Client: How does a binder cover a patch where aromatic rings lie among amides and charged side chains, without stranding polar groups away from water? The target is a bacterial STAS/SEC14 domain-containing protein: MSIQYTTRTDGNILFVRASGFDENLEDVEKYAQGVIDATLQHGTTLVLCDETALDYRLGTVDTYAVGKFLASRVPRVFKIAIVCNPTFNADARFYENVVVNRGLNLRMFSDIEKARSWLTETERN

The starting minibinder has 66 residues: NIFENFTEEDFEKLLEFVKLLIEFEDEGGELTEEIEEKRIKIQSKFPDFFRDFPQFLEVFEAIVAQ

This is the structural model for those sequences.
């Protein structure tokens, strides 16, 4: 699998650190499913995926397909922040548009501290 | 990256296109005259967008050809 990742929990948040590169649809779907399974297994609904070391290589068609796959599998109670390398901001925004329009509470960031703040902001004023 | 020159206006146009793709697939992936009319209207409304970013037309064609 071209994507390596680790998971850990801290309070109510599942933290994911991913690296490598996304080269094909199958590897990305396996990664996404692994994160979903880990989130459910730990009983959390907040997910922070640090993908800053992940090289985004999927083409536009496959990126759309990943968004569709994720929307079909993710429970709607999940709130997901994904942090990417800023060089992929446009790819990330396309992906975000796909999943949000399919009903997911998911947002892309290039700054991990902004992602943390958004993920927990309902408890801030 | 294929989105390197993408502006905020380009993302607004992309949103209309994404909604069409989702509608097409929610209706069972059937290319109806209604869906084709909507695609043509989007292309005519934003001709520079699809000329500048032909990959999104390729996405539509690839999904329809399945």
């Amino acid at each position: 699998m071209s994507i390596q990742y680790t998971t850990r929990t801290d309070g109510n948040i599942l933290f994911v650190r991913a690296s490598g590169f996304d080269e094909n649809l199958e590897d990305v779907e396996k990664y996404a499913q692994g994160v979903i399974d880990a989130t459910l297994q730990h009983g959390t609904t907040l997910v922070l995926c640090d993908e800053t070391a992940l090289d985004y290589r999927l083409g536009t068609v496959d990126t759309y397909a990943v968004g569709k796959f994720l929307a079909s599998r993710v429970p709607r109670v999940f709130k997901i922040a994904i942090v990417c390398n800023p060089t992929f901001n446009a790819d990330a925004r396309f992906y975000e548009n796909v999943v949000v329009n399919r009903g997911l509470n998911l947002r892309m960031f290039s700054d991990i501290e902004k992602a943390r703040s958004w993920l927990t902001e309902t408890e801030r004023n | 990256n294929i989105f390197e020159n993408f502006t905020e206006e380009d993302f607004e146009k992309l949103l209309e296109f994404v909604k069409l793709l989702i509608e097409f697939e929610d209706e069972g992936g059937e290319l109806t005259e209604e869906i084709e009319e909507k695609r043509i209207k989007i292309q005519s409304k934003f001709p520079d967008f699809f000329r500048d970013f032909p990959q999104f037309l390729e996405v539509f064609e690839a999904i329809v050809a399945q």

Consultant: It has to match both shape and polarity. All structures and binding effects here are computed, and none is measured. Each candidate is compared with the template, the best design so far, and only mutations that improve on it are kept.

Client: What does D26Q, in the binder's first helix, do?

Consultant: Predicted binding is unchanged. An acid becomes a neutral amide, but neither version docks reliably, so there are no contacts to interpret.

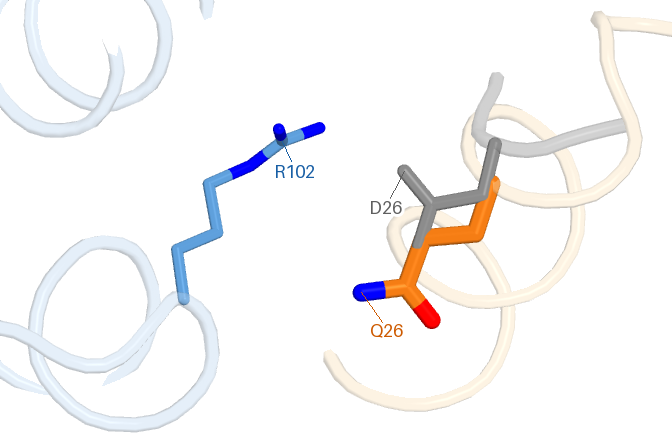
D26Q near target R102, with the old side chain gray, the new one orange and target residues blue. These views use one predicted model apiece and draw its polar contacts as dashes; the text counts only contacts that most of the models share.

Client: And K19S, in the same helix?

Consultant: The modelled interaction stays about the same. With a small hydroxyl replacing the long, positive side chain, the binder's placement is still uncertain.

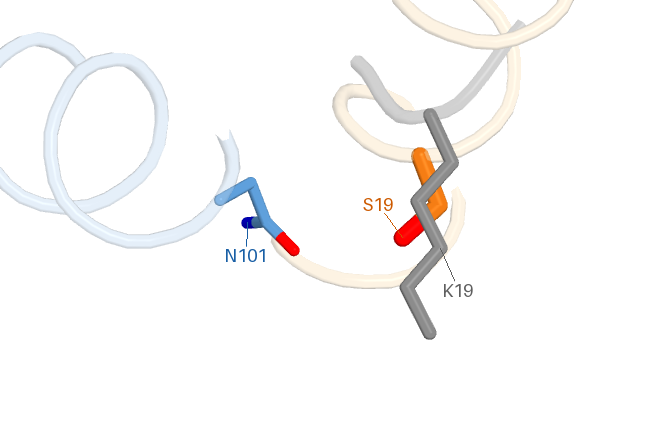
K19S with target N101.

Client: What about a large aromatic in that helix, E25W?

Consultant: This candidate is predicted to bind worse. It trades negative charge for bulk, but without a dependable pose the cause stays open.

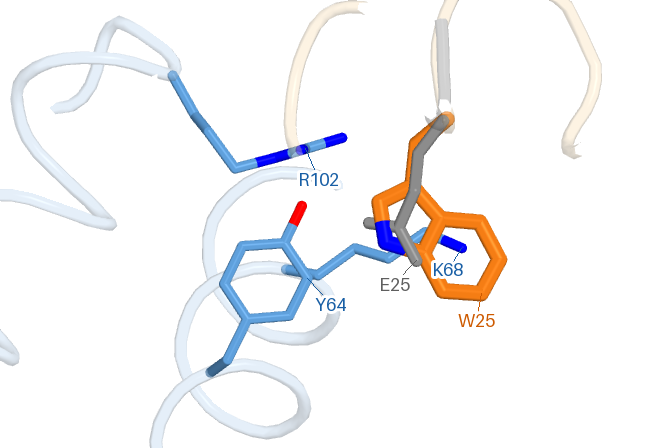
E25W with target Y64, K68 and R102.

Client: How does L15T, also in the first helix, fare?

Consultant: The modelled interaction gets much stronger, and this becomes the template. The binder now has a defined pose, in which its T15 hydrogen-bonds to target N97. Leucine's side chain cannot partner an amide that way, so the hydroxyl may help fix the helix in place.

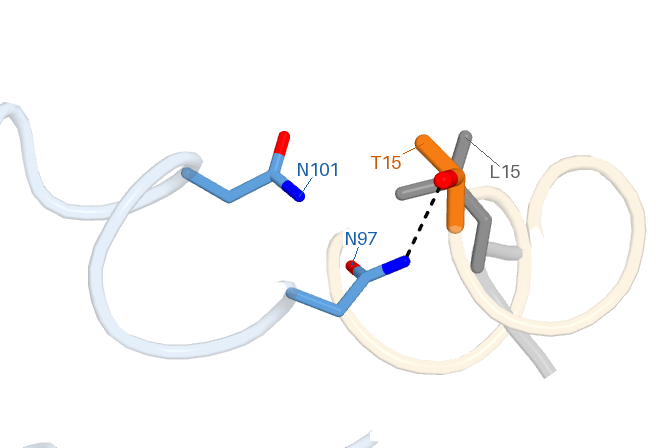
L15T with target N97 and N101.

Client: What happens with F6R, in the binder's opening loop?

Consultant: Predicted binding is reduced. Phenylalanine rests against target A90 and R93, whereas arginine only grazes target N89, and binder F3 also loses target M108. A ring probably suits that surface better than a positive charge near R93.

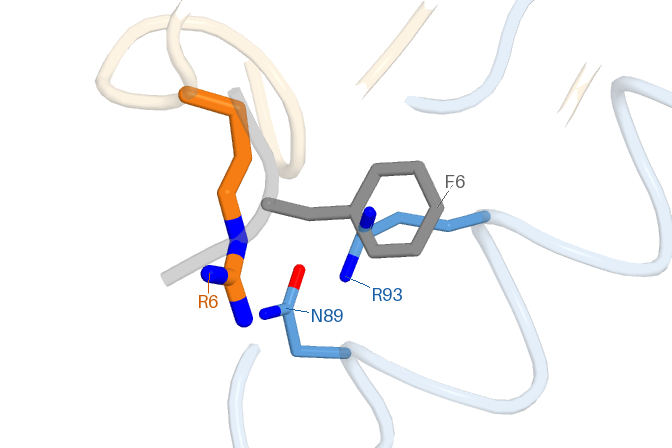
F6R with target N89 and R93, the old binder superimposed on the new pose.

Client: What does K19S do on this template?

Consultant: Here the modelled interaction gets weaker. Lysine lies against target N101, which serine hardly reaches. The pose shifts: binder N1 hydrogen-bonds to the backbone of target T87, binder I22 meets target Y64, binder I2 leaves target S110, and binder F3 exchanges target R93 and M108 for A90. Lysine's reach seems to matter once the binder is seated, which would fit the earlier neutral result.

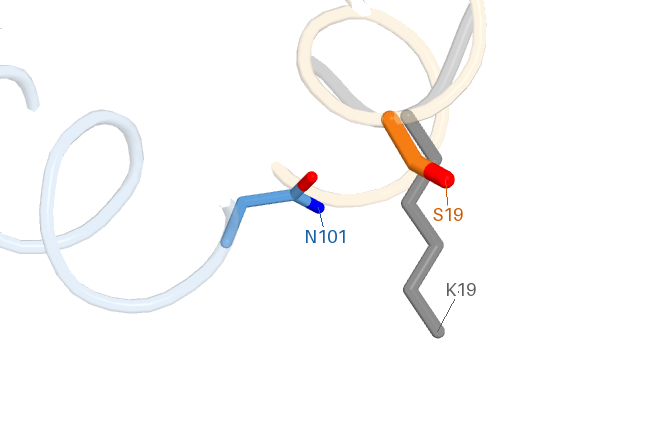
K19S beside target N101.

Client: And L14F, in the first helix?

Consultant: It is predicted to bind far worse. Leucine fits against target F94 and N97, but with phenylalanine the binder no longer docks convincingly. The ring is probably too bulky for the space.

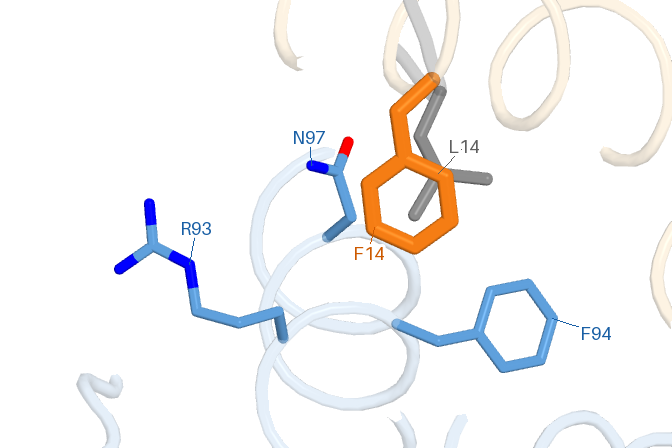
L14F with target R93, F94 and N97.

Client: What about shortening an acid, with E25D?

Consultant: Predicted binding is greatly improved, and the template now carries L15T/E25D. Aspartate keeps glutamate's hydrogen bond and packing with target Y64 and its salt bridges to target K68 and R102, giving up only the packing against K68. Binder D26 also gains a salt bridge to R102. The shorter side chain may let both acids settle against this positive patch.

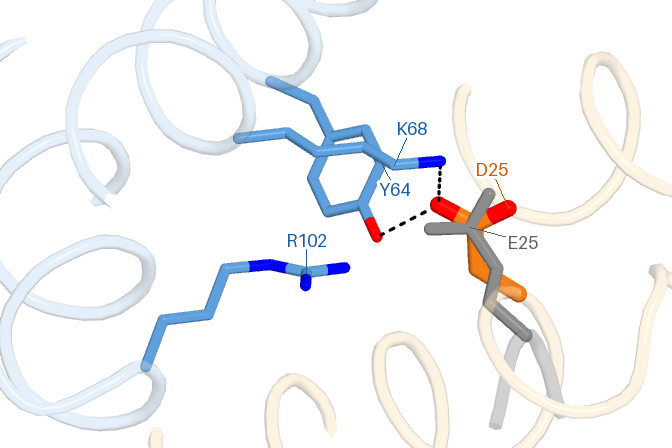
E25D with target Y64, K68 and R102.

Client: How does F6Y do in the opening loop?

Consultant: The modelled interaction weakens. Tyrosine retains the contact with target R93 but loses target A90. Taken with the arginine result, this suggests a preference for a wholly nonpolar ring.

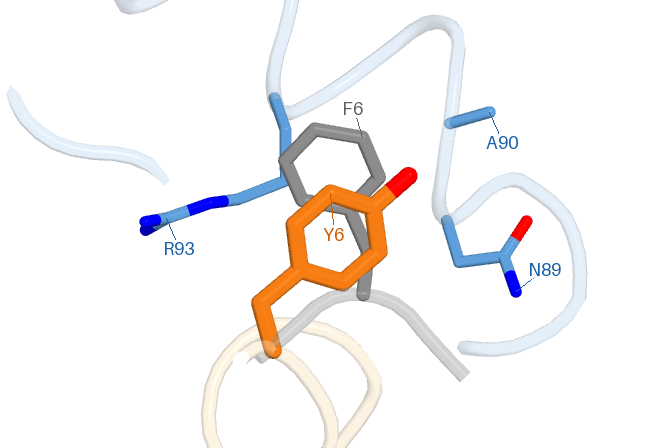
F6Y with target N89, A90 and R93.

Client: What about F56M, in the fourth helix?

Consultant: This candidate is predicted to bind worse. Phenylalanine sits against target T60 and F94, while methionine finds no lasting contact. The binder shifts: its N1 hydrogen-bonds to target D91, its F3 moves from target N89 and R93 to T60 and A90, and its F6 loses A90. A flexible chain apparently cannot replace the broad, rigid ring.

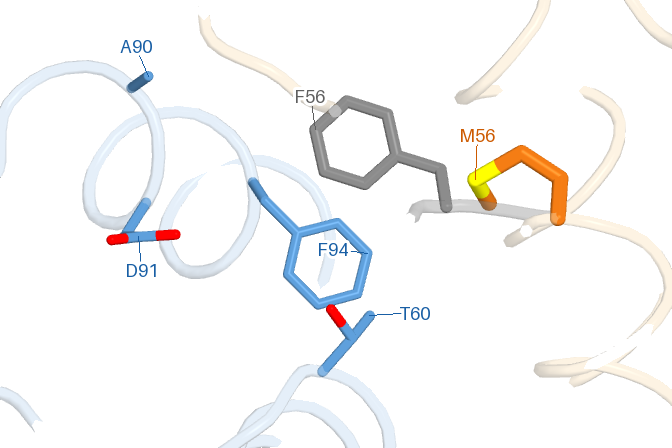
F56M with target T60, A90, D91 and F94.

Client: And L14Q, back in the first helix?

Consultant: Predicted binding is reduced. Leucine's close fit gives way to glancing contact with target R93, F94 and N97, and binder F53 loses target A90. Given the phenylalanine result too, this position seems to need both moderate size and nonpolar character.

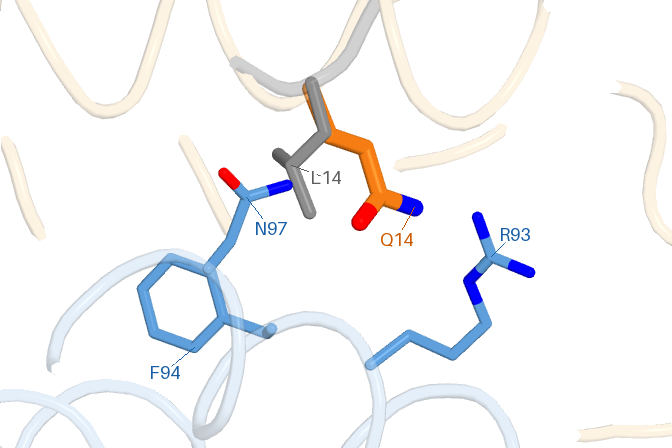
L14Q with target R93, F94 and N97.

Client: What does F3Q do in the opening loop?

Consultant: It leaves predicted binding about the same. The ring lies against target N89 and R93, whereas glutamine only brushes target T87, F88 and N89, and binder L21 loses target Y64. The contacts do not explain why these losses cost so little.

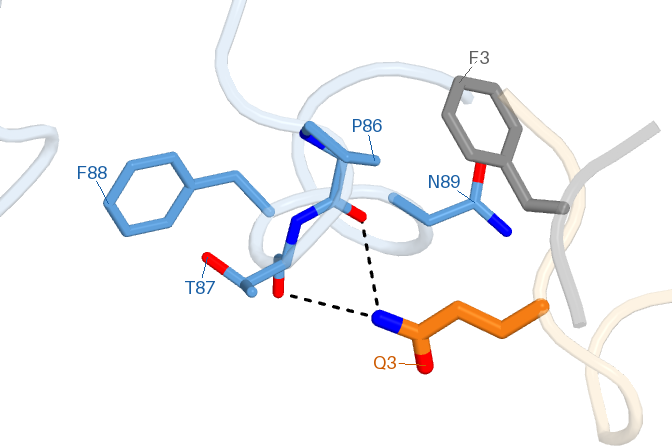
F3Q with target P86, T87, F88 and N89, the old binder overlaid on the new pose.

Client: And N1D, at the tip of that loop?

Consultant: Predicted binding is essentially unchanged. Asparagine only skims target S110 and aspartate has no steady partner, so there is probably little at stake.

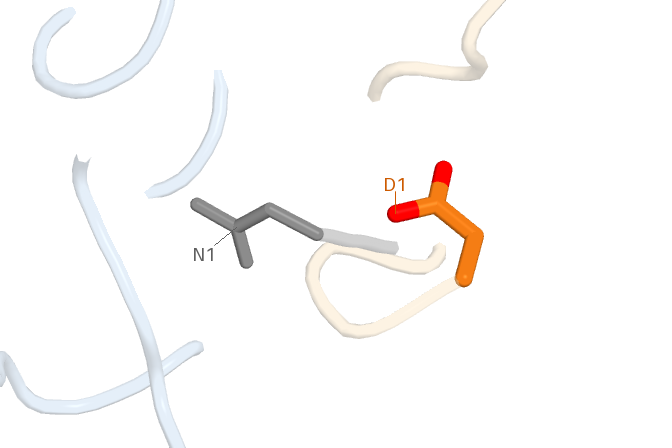
N1D with the old binder laid over the new pose and no target residue near enough to draw.

Client: What about F56Y, in the fourth helix?

Consultant: The modelled interaction holds steady, so the template keeps phenylalanine. Tyrosine still covers target T60 and F94, although binder L21 and V59 lose F94 and binder F53 loses target A90. Set beside methionine, it suggests that the aromatic ring is what counts.

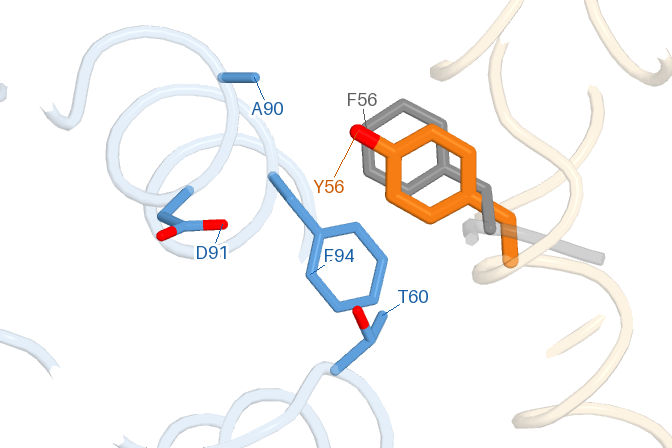
F56Y with target T60, A90, D91 and F94.

Client: How does I63L, further along that helix, fare?

Consultant: It is predicted to bind better, and the mutation joins the template. Both isomers lean on target Y64, so the contacts alone do not explain the gain. Leucine generally favors helices more than isoleucine does, which may contribute.

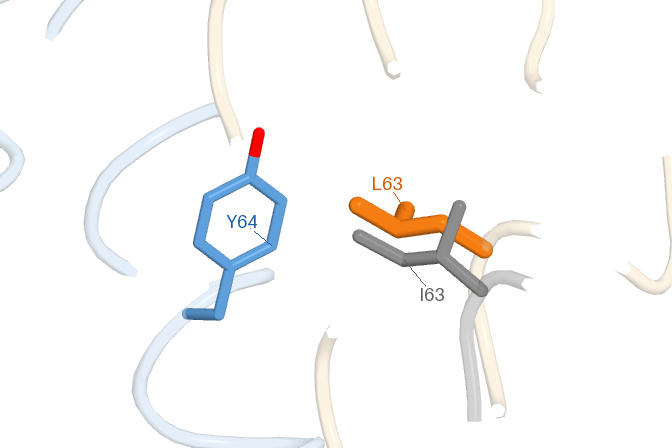
I63L with target Y64.

Client: What happens with D25M, in the first helix?

Consultant: The modelled interaction gets much weaker. Methionine still touches target Y64, but loses the hydrogen bond to it and the salt bridges to target K68 and R102. Binder Q55 and F56 also leave target T60, and binder V59 leaves Y64. Nonpolar contact seems a poor substitute for an acid here, consistent with E25W.

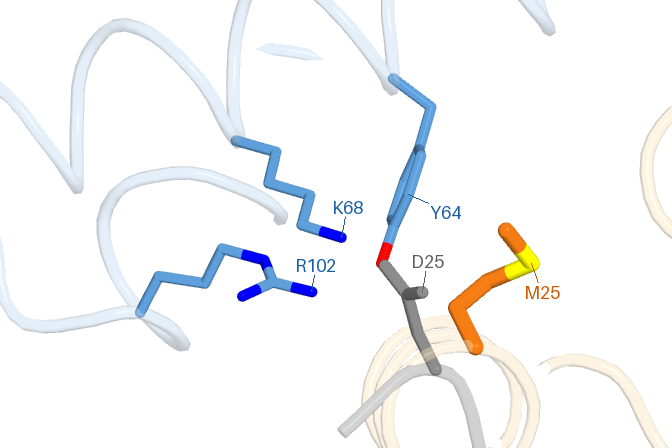
D25M with target Y64, K68 and R102.

Client: Which candidate ranks highest overall?

Consultant: L15T/E25D/I63L has a confidently modelled interface and is predicted to bind far better than the start: NIFENFTEEDFEKLTEFVKLLIEFDDEGGELTEEIEEKRIKIQSKFPDFFRDFPQFLEVFEALVAQ

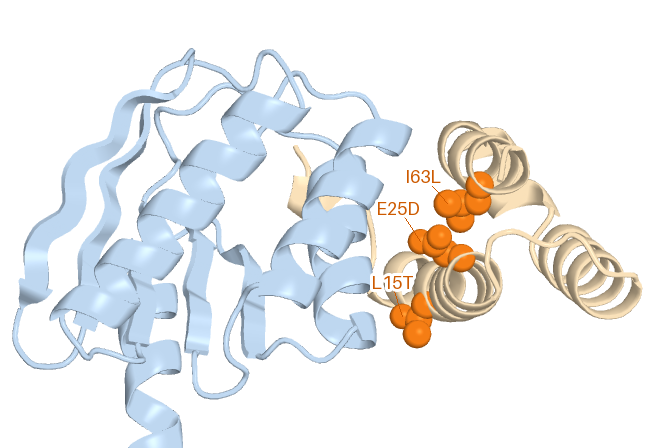
The final complex, with the target pale blue, the binder pale orange and side chains that differ from the start as orange spheres.

Client: So what does this target want from a binder?

Consultant: The predictions favor a nonpolar core with matched polar partners around it. Binder L14, V18, L21, F56 and V59 cover target F94, with a medium-sized aliphatic side chain preferred at 14 and an aromatic ring at 56. They also favor threonine at binder position 15 to hydrogen-bond with target N97, and a short acid at 25 facing target Y64, K68 and R102. Around these, binder F6 suits target A90 and R93, binder K19 reaches target N101, and binder L63 rests on Y64.

Binder positions 1 and 3 tolerate the polar replacements tried. The changes to avoid, by these predictions, are extra bulk or polarity at 14, a charge or hydroxyl at 6, shortening 19 to serine, removing the ring at 56 and losing the acid at 25.